Q: What is the target, and where does the binder sit?

A: It is a putative Crp/Fnr family transcriptional regulator from Alphaproteobacteria, possibly just one domain of it. The binder, a nanobody, lies against a patch of strands, loops and a little helix that mixes hydrophobic and charged side chains. All structures and effects on binding here come from computation, not experiment.

Q: These are the starting sequences, each numbered sequentially, without an antibody numbering scheme.

Target: MSPKQDWTHAFPPLRQLPDEVFAQLRDASLIVELPEGSRIFGPGQAPESFLLLLEGTIRVQQTSESGREIVLYRVQAGESCALTTACLMGYEEYQAEGVAETRIRAVAIPRALFDRLIASSREFRQFVFTAFSRRVTNLFRVIEEVAFERIDVRLAQKLLALAGTKLQVVATHQDLANELGSAREVISRQLNEFARRGWLRIARGTVEITDGPALSRLAHHG

Nanobody: QVQLVETGGGLVQTGGSLRLSCKASGRGVVLLATGWFRQAPGKERDFVAKILALVSYTTYADSVKGRFTISRDNASNMVYLLMNNLKPEDTAVYYCAAGRRASDTLTDPSDFDYWGQGTQVTVSS

The predicted pose of the binder on its target:
């Protein structure tokens, strides 16, 4: 069966394209298949195409100067890559790499066609920007998760300081939030997580430290 | 019709470097995977390297991996083969080839539709 007939089923919004626009996509795009471990794109490369992932998973990651790798996000089947979209629209080179976590199959839409369709098709433009907006929102959520890990260190430090040798803190969740310049809901969530780990016990107006060494390890190592 | 023209061949000493160029012209060349093959006298064409259309995925023969680099400049429709640390066994006529398939498993000459005239690379001891 022709691959051209299969791939739009993975991208329902593209079914709203006028027949002439869809024909351009079908006729000028390629199906690309790459094995697990393939580098799809990397730093210093300019995107040559807009990729729509049909099968598999692409891991988008960045390597620091110290050699640490940070996973930014994953592209799953039925999705496109937000970094590629940003680089295409901004005429930029990649600053991160994409690696096939599994064998992948994708539609490659040539850059020239992408540029024409962005300019000429409201439906294609909406498809691209909706996908991009969703990914940016997800990245902000990851940033918030990192911030909460920082608050866990600060909360551990504060609890140890307030408890002194008594292993008990007389404070409400709001009191602790005020001490840390945080929201009560954030502090309550973190205290419950510490309790789930067995590091403390929560009661009305008090927090009892039940595993001081564990709390201290977090407070001093981050 | 697609045309491929190679340049950059020549004579070089062992350990030296050369850069081969392949200019592609014609309708639909942006959709072609482009690769290099080489043929020593009396032997068949052997796969050297290829770069896929529309993505920067590359494949190399084991005998050249780490020494040769294939790259593409889409603005000029040029594909390059940078050959470093050349050895006498790299001596061959090098052919640029192009085809519509984008799979990393396509390394046989029969999988490529268009061919250049070839450029001689000679590596002296």
């Amino acid at each position: 069966m022709s691959p051209k007939q299969d791939w739009t089923h993975a991208f329902p919004p593209l079914r709203q394209l006028p027949d002439e626009v869809f024909a351009q996509l079908r006729d000028a795009s390629l199906i690309v298949e790459l094995p697990e471990g393939s580098r799809i794109f990397g730093p210093g490369q300019a995107p040559e195409s807009f990729l729509l992932l049909l099968e598999g998973t692409i891991r988008v990651q960045q390597t620091s100067e110290s050699g640490r790798e940070i996973v930014l996000y994953r592209v799953q089947a039925g999705e496109s890559c937000a970094l590629t979209t940003a680089c295409l629209m901004g005429y930029e080179e990649y600053q991160a790499e994409g690696v096939a976590e599994t064998r992948i199959r994708a539609v490659a839409i040539p850059r020239a066609l992408f540029d024409r369709l962005i300019a000429s098709s409201r439906e294609f433009r909406q498809f691209v920007f909706t996908a991009f907006s969703r990914r940016v929102t997800n990245l902000f959520r990851v940033i918030e998760e990192v911030a909460f890990e920082r608050i866990d260190v600060r909360l551990a430090q504060k609890l140890l300081a307030l408890a002194g040798t008594k292993l008990q803190v007389v404070a409400t969740h709001q009191d602790l939030a005020n001490e840390l310049g945080s929201a009560r809901e954030v502090i309550s969530r973190q205290l419950n997580e510490f309790a789930r780990r067995g590091w403390l016990r929560i009661a009305r107006g008090t927090v009892e430290i039940t595993d001081g060494p564990a709390l201290s390890r977090l407070a001093h190592h981050g | 019709q697609v045309q491929l023209v190679e340049t950059g061949g020549g004579l070089v000493q062992t350990g030296g470097s050369l850069r081969l160029s392949c200019k592609a012209s014609g309708r639909g060349v942006v959709l072609l995977a482009t690769g290099w093959f080489r043929q020593a006298p009396g032997k068949e064409r052997d796969f050297v390297a290829k770069i896929l259309a529309l993505v920067s995925y590359t494949t190399y023969a084991d005998s050249v991996k780490g020494r040769f680099t294939i790259s593409r400049d889409n603005a000029s429709n040029m594909v390059y083969l940078l050959m470093n640390n050349l050895k006498p066994e790299d001596t061959a006529v090098y052919y640029c080839a192009a085809g519509r398939r984008a799979s990393d498993t396509l390394t046989d000459p029969s999988d490529f539709d268009y061919w250049g005239q070839g450029t001689q690379v000679t590596v002296s001891s």

The first candidate makes A102S and L106E in CDR3. Ala102 packs against target Val32, while Leu106 has no lasting contact. Does the pair strengthen binding?

A: Yes, predicted binding strengthens, and this becomes the incumbent. Ser102 keeps Val32, adds target Leu30 and forms a backbone-to-backbone hydrogen bond with target Glu33. Binder Ser103 gains a hydrogen bond to target Arg103, while binder Leu31 loses Leu30. Glu106 stays off the target. CDR3 may sit better along the strand, though neither change is tested alone.

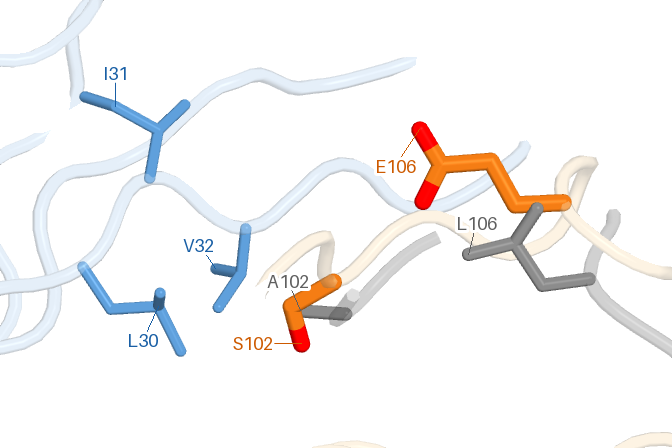
A102S and L106E near target Leu30, Ile31 and Val32, with old side chains gray, new ones orange and target residues blue. Only one of the repeated predictions is pictured each time, with dashes for its possible hydrogen bonds; the discussion ignores those that don't recur across predictions.

Q: Binder Ser56, in CDR2, hydrogen-bonds to target Glu48, and Ser103, in CDR3, to target Glu33 and Arg103. How would you characterise S56A with S103H?

A: Predicted binding is impaired. Ala56 only grazes target Gln45 and Glu48, and His103 only grazes Ile31 and Glu33. Binder Leu31 regains target Leu30 and binder Val55 packs on Val32, but the lost hydrogen bonds probably outweigh that.

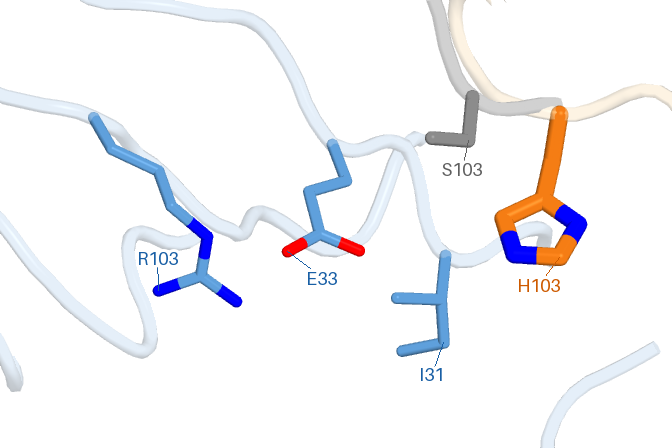
S103H beside target Ile31, Glu33 and Arg103.

Q: In CDR2, Val55 lightly touches target Val32, Glu48, Ser49 and Leu51, and Tyr57 packs on Leu34, Pro35 and Ser38. Is binding lower or higher after V55T and Y57L?

A: Much lower, by prediction, with no reliable placement on the target. Threonine brings a hydroxyl near hydrophobic residues, and leucine lacks the flat ring that suits proline. Either could be responsible.

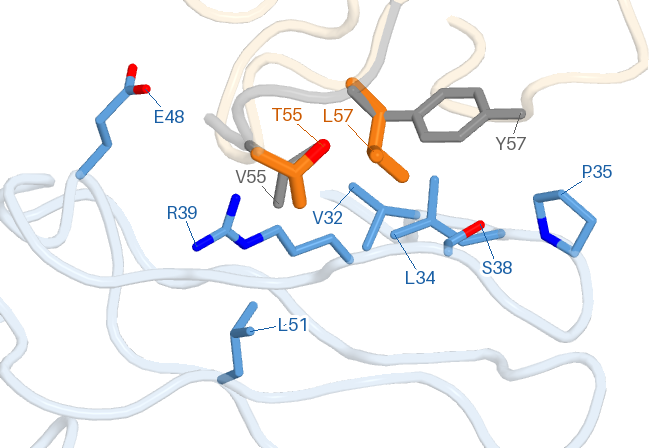
V55T and Y57L, overlaid on the earlier design's pose, near target Val32, Leu34, Pro35 and Ser38.

Q: What is the verdict on V55N alone, replacing the valine that skims target Val32 and Leu51?

A: Strongly detrimental in the model, which settles on no convincing complex. Light as the valine's contacts are, its surroundings are partly hydrophobic, and an amide there may give up water without finding hydrogen-bond partners.

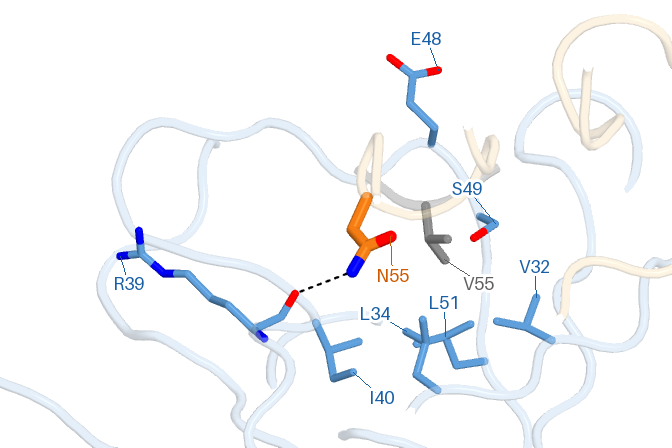
V55N among target Val32, Leu34, Glu48, Ser49 and Leu51.

Q: Leu54, in CDR2, packs against target Leu30, Ala108 and Pro110, with a backbone hydrogen bond to Ser49. Relative to the incumbent, is L54R tighter or looser?

A: It is predicted to be far looser, and its binding position is uncertain. Those three side chains form a nonpolar pocket, probably a poor home for a long, charged arginine.

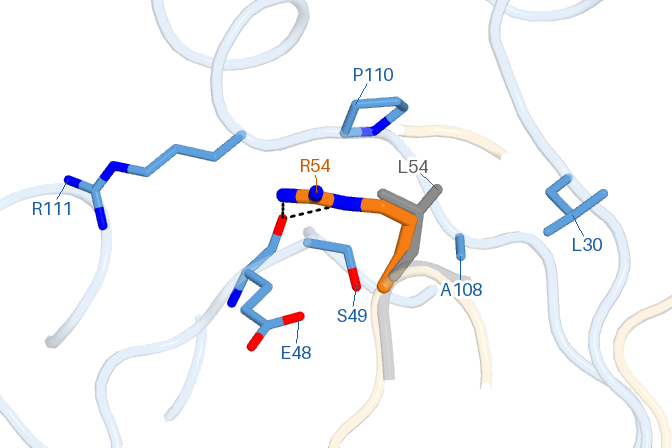
L54R near target Leu30, Ser49, Ala108 and Pro110.

Q: L54E changes that same pocket leucine and comes with D104T. Asp104, in CDR3, has a salt bridge to target Arg103, a backbone hydrogen bond with Glu33 and packing on Pro35. What's the outcome?

A: A large predicted reduction, without a dependable pose. Glutamate would put charge in the pocket, and threonine cannot make the salt bridge. Both are plausible causes.

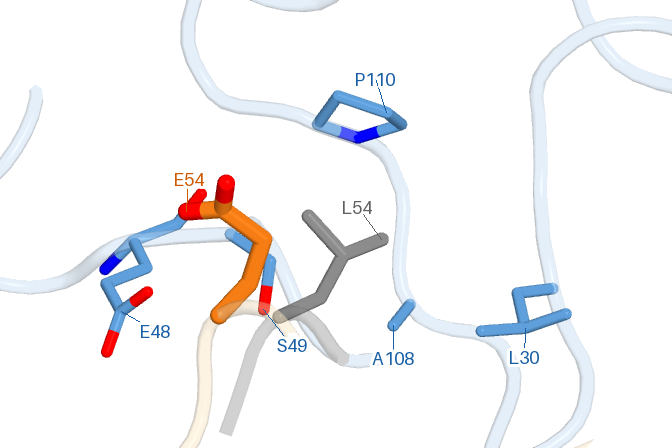
L54E, overlaid on the earlier design's pose, near target Leu30, Ala108 and Pro110.

Q: Leu52, in CDR2, brushes target Glu33 and Leu34, while Ser103 hydrogen-bonds to Glu33 and Arg103. Do L52G and S103Y strengthen binding?

A: No, modelled binding gets much weaker, and no clear docking emerges. Glycine may loosen CDR2, and tyrosine may be too bulky for the serine's spot. Their effects cannot be separated.

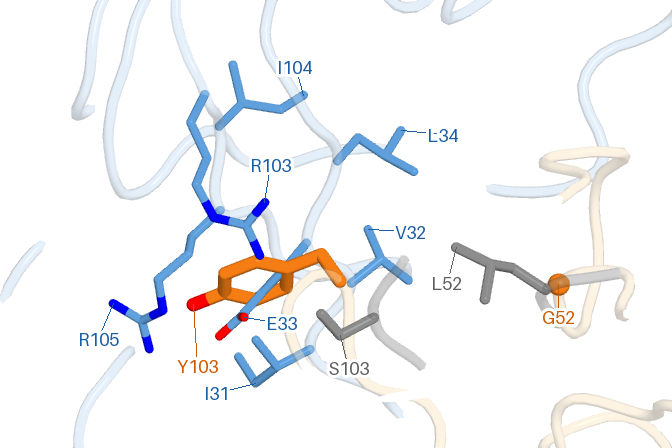
S103Y and L52G, overlaid on the earlier design's pose, near target Glu33, Leu34 and Arg103.

Q: Tyr57 rests on target Leu34, Pro35 and Ser38, and Arg100, in CDR3, just reaches Asp27 and Leu30. How would you characterise Y57F with R100K?

A: Predicted binding is severely impaired, leaving no trustworthy pose. Ring and charge are both retained, so the contacts do not readily explain it. The tyrosine's hydroxyl or the arginine's guanidinium group may matter.

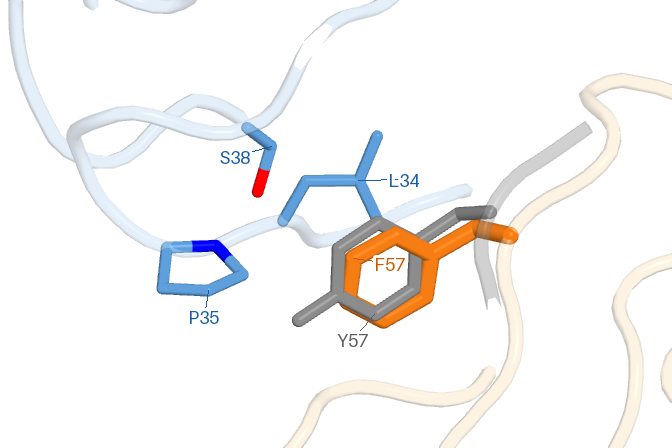
Y57F beside target Leu34, Pro35 and Ser38.

Q: Val55 sits by target Val32 and Leu51, and Asp104 pairs with target Arg103. Is binding lower or higher with V55N and D104Q together?

A: Far lower in the prediction, with the placement unresolved. Glutamine removes the charge that paired with Arg103, but V55N is already very damaging alone, so this says little about position 104.

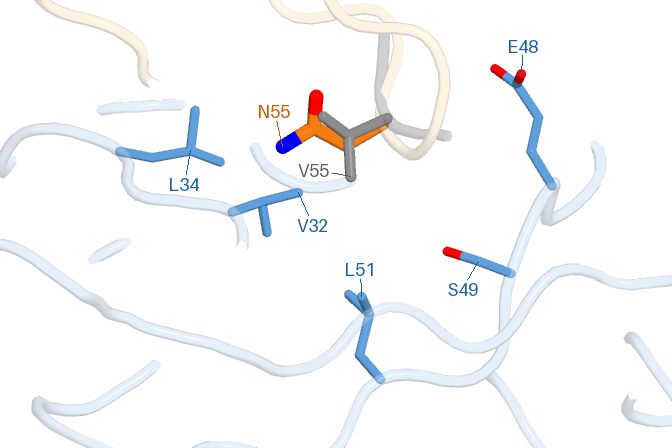
V55N, overlaid on the earlier design's pose, near target Val32, Glu48 and Leu51.

Q: What is the verdict on L54W, where the leucine nestles among target Leu30, Ala108 and Pro110?

A: Heavily detrimental, as computed, with no credible bound arrangement. Tryptophan is hydrophobic but much larger. Together with the arginine result, this suggests that the pocket limits size and may also reject charge.

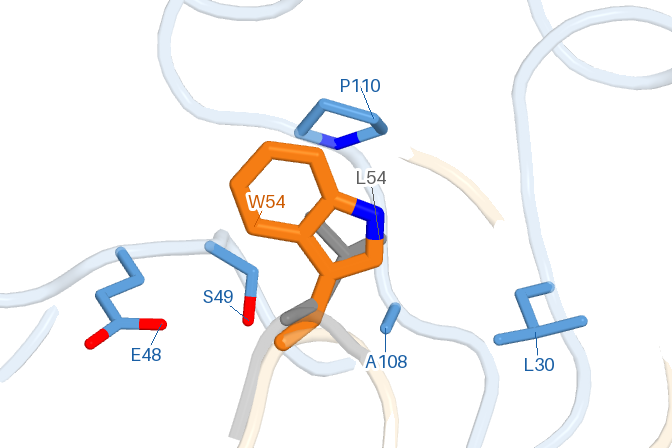
L54W near target Leu30, Ala108 and Pro110.

Q: D104M alone replaces the aspartate that engages target Glu33, Pro35 and Arg103. Is it tighter or looser than the incumbent?

A: Much looser, according to the model, which cannot place it with confidence. Methionine could in principle keep the backbone bond and the packing, so the missing carboxylate is the likely cause. Threonine and glutamine lack it too.

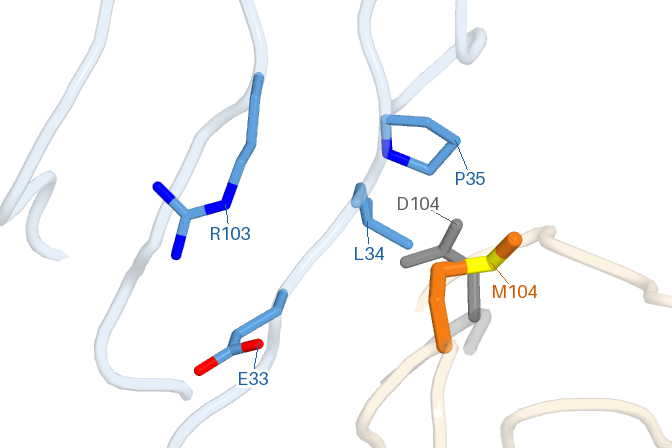
D104M beside target Glu33, Leu34, Pro35 and Arg103.

Q: Leu31, in CDR1, packs on target Ala28. What's the outcome of L31E?

A: A predicted improvement, making this the incumbent. Glu31 itself only skims target Leu30. Binder Val30 now packs on target Glu48 and binder Leu52 on Leu34, while Ser102 loses Leu30 and Ser103 loses its hydrogen bond to Arg103. Glutamate forms no salt bridge, so the gain may come from a small shift in how the nanobody sits.

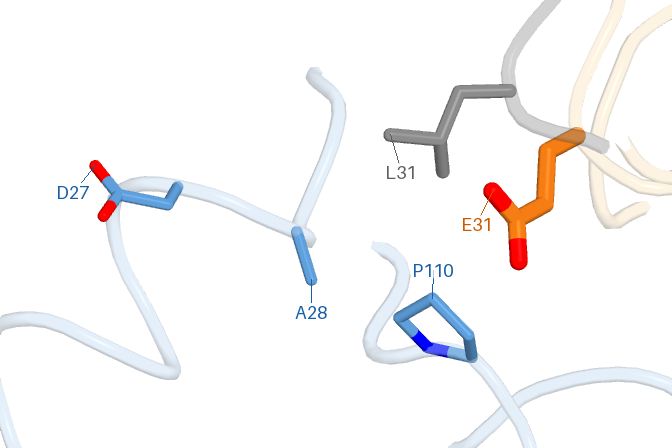
L31E near target Asp27, Ala28 and Pro110.

Q: The nanobody's Gly28 and Thr34, both in CDR1, make no lasting target contact. Do G28P and T34V strengthen binding?

A: Yes, binding is expected to strengthen, and this candidate takes over as incumbent. Neither new residue holds a contact, but binder Glu31 now packs on target Pro110. Proline may stiffen the loop and valine may improve its internal packing, though neither can be credited individually.

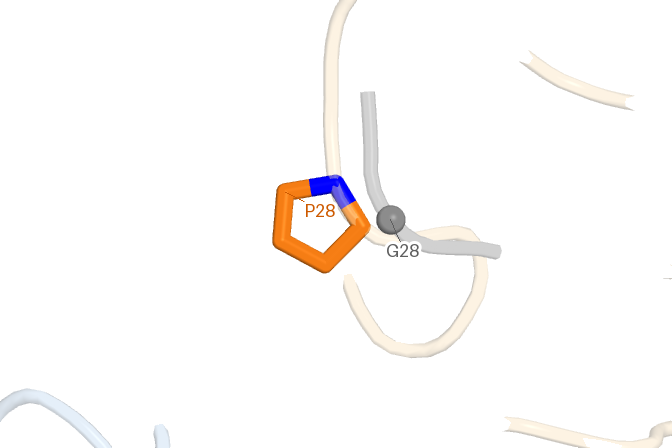
G28P, with no target residue close enough to be drawn.

Q: Ser56 hydrogen-bonds to target Glu48. How would you characterise S56P?

A: Predicted binding is essentially unchanged, so the incumbent stays. Pro56 loses the hydrogen bond and only brushes target Ile40, Gln45 and Glu48. Either that bond is dispensable or proline's rigidity compensates. This hints that S103H caused the earlier loss when paired with S56A, without proving it.

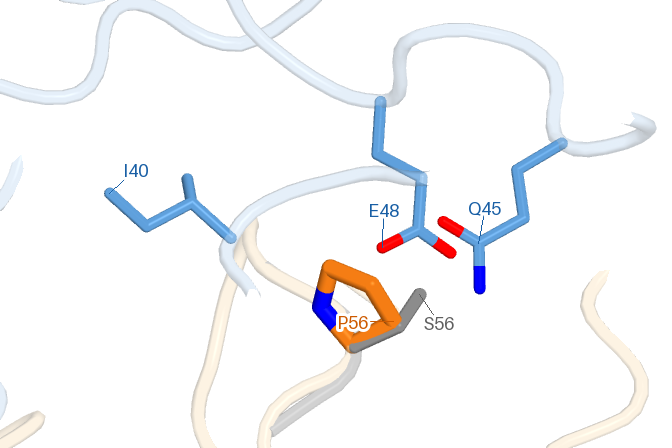
S56P near target Ile40, Gln45 and Glu48.

Q: Which design is best overall?

A: The one carrying G28P, L31E, T34V, A102S and L106E. It is predicted to bind far better than the start, with a confidently modelled interface.

Its sequence: QVQLVETGGGLVQTGGSLRLSCKASGRPVVELAVGWFRQAPGKERDFVAKILALVSYTTYADSVKGRFTISRDNASNMVYLLMNNLKPEDTAVYYCAAGRRSSDTETDPSDFDYWGQGTQVTVSS

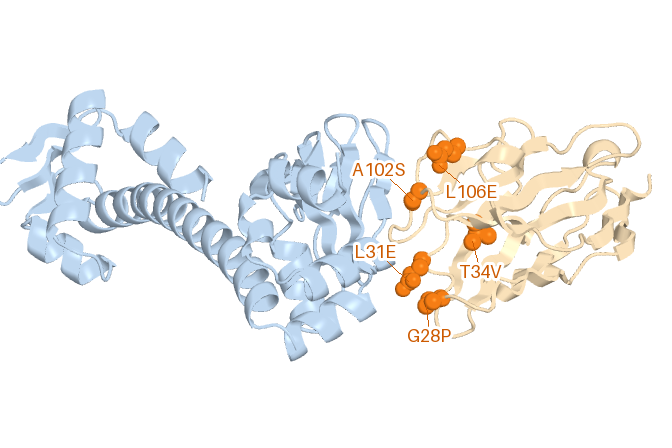
The whole final complex, with the target pale blue, the binder pale orange and side chains that differ from the start as orange spheres.

Q: What does this target want from a binder?

A: In CDR2, the predictions favor a medium-sized hydrophobic residue at 54, with leucine fitting among target Leu30, Ala108 and Pro110. They also favor a small nonpolar valine at 55 and, on evidence from paired changes only, keeping Leu52 and Tyr57 against target Leu34. Framework Arg72 and Asn74 hold target Glu48, while position 56 accepts serine or proline.

In CDR3, they favor small serines at 102 and 103 along target Val32 and Glu33, and aspartate at 104 facing target Arg103. Arg100, which hydrogen-bonds to the backbone of target Asp27 in the best design, is worth keeping. In CDR1, they favor Glu31, along with Pro28 and Val34 as a pair, apparently through indirect effects.

They argue against bulk or charge at 54, asparagine at 55 and loss of the acid at 104 and, less certainly, against large rings at 103.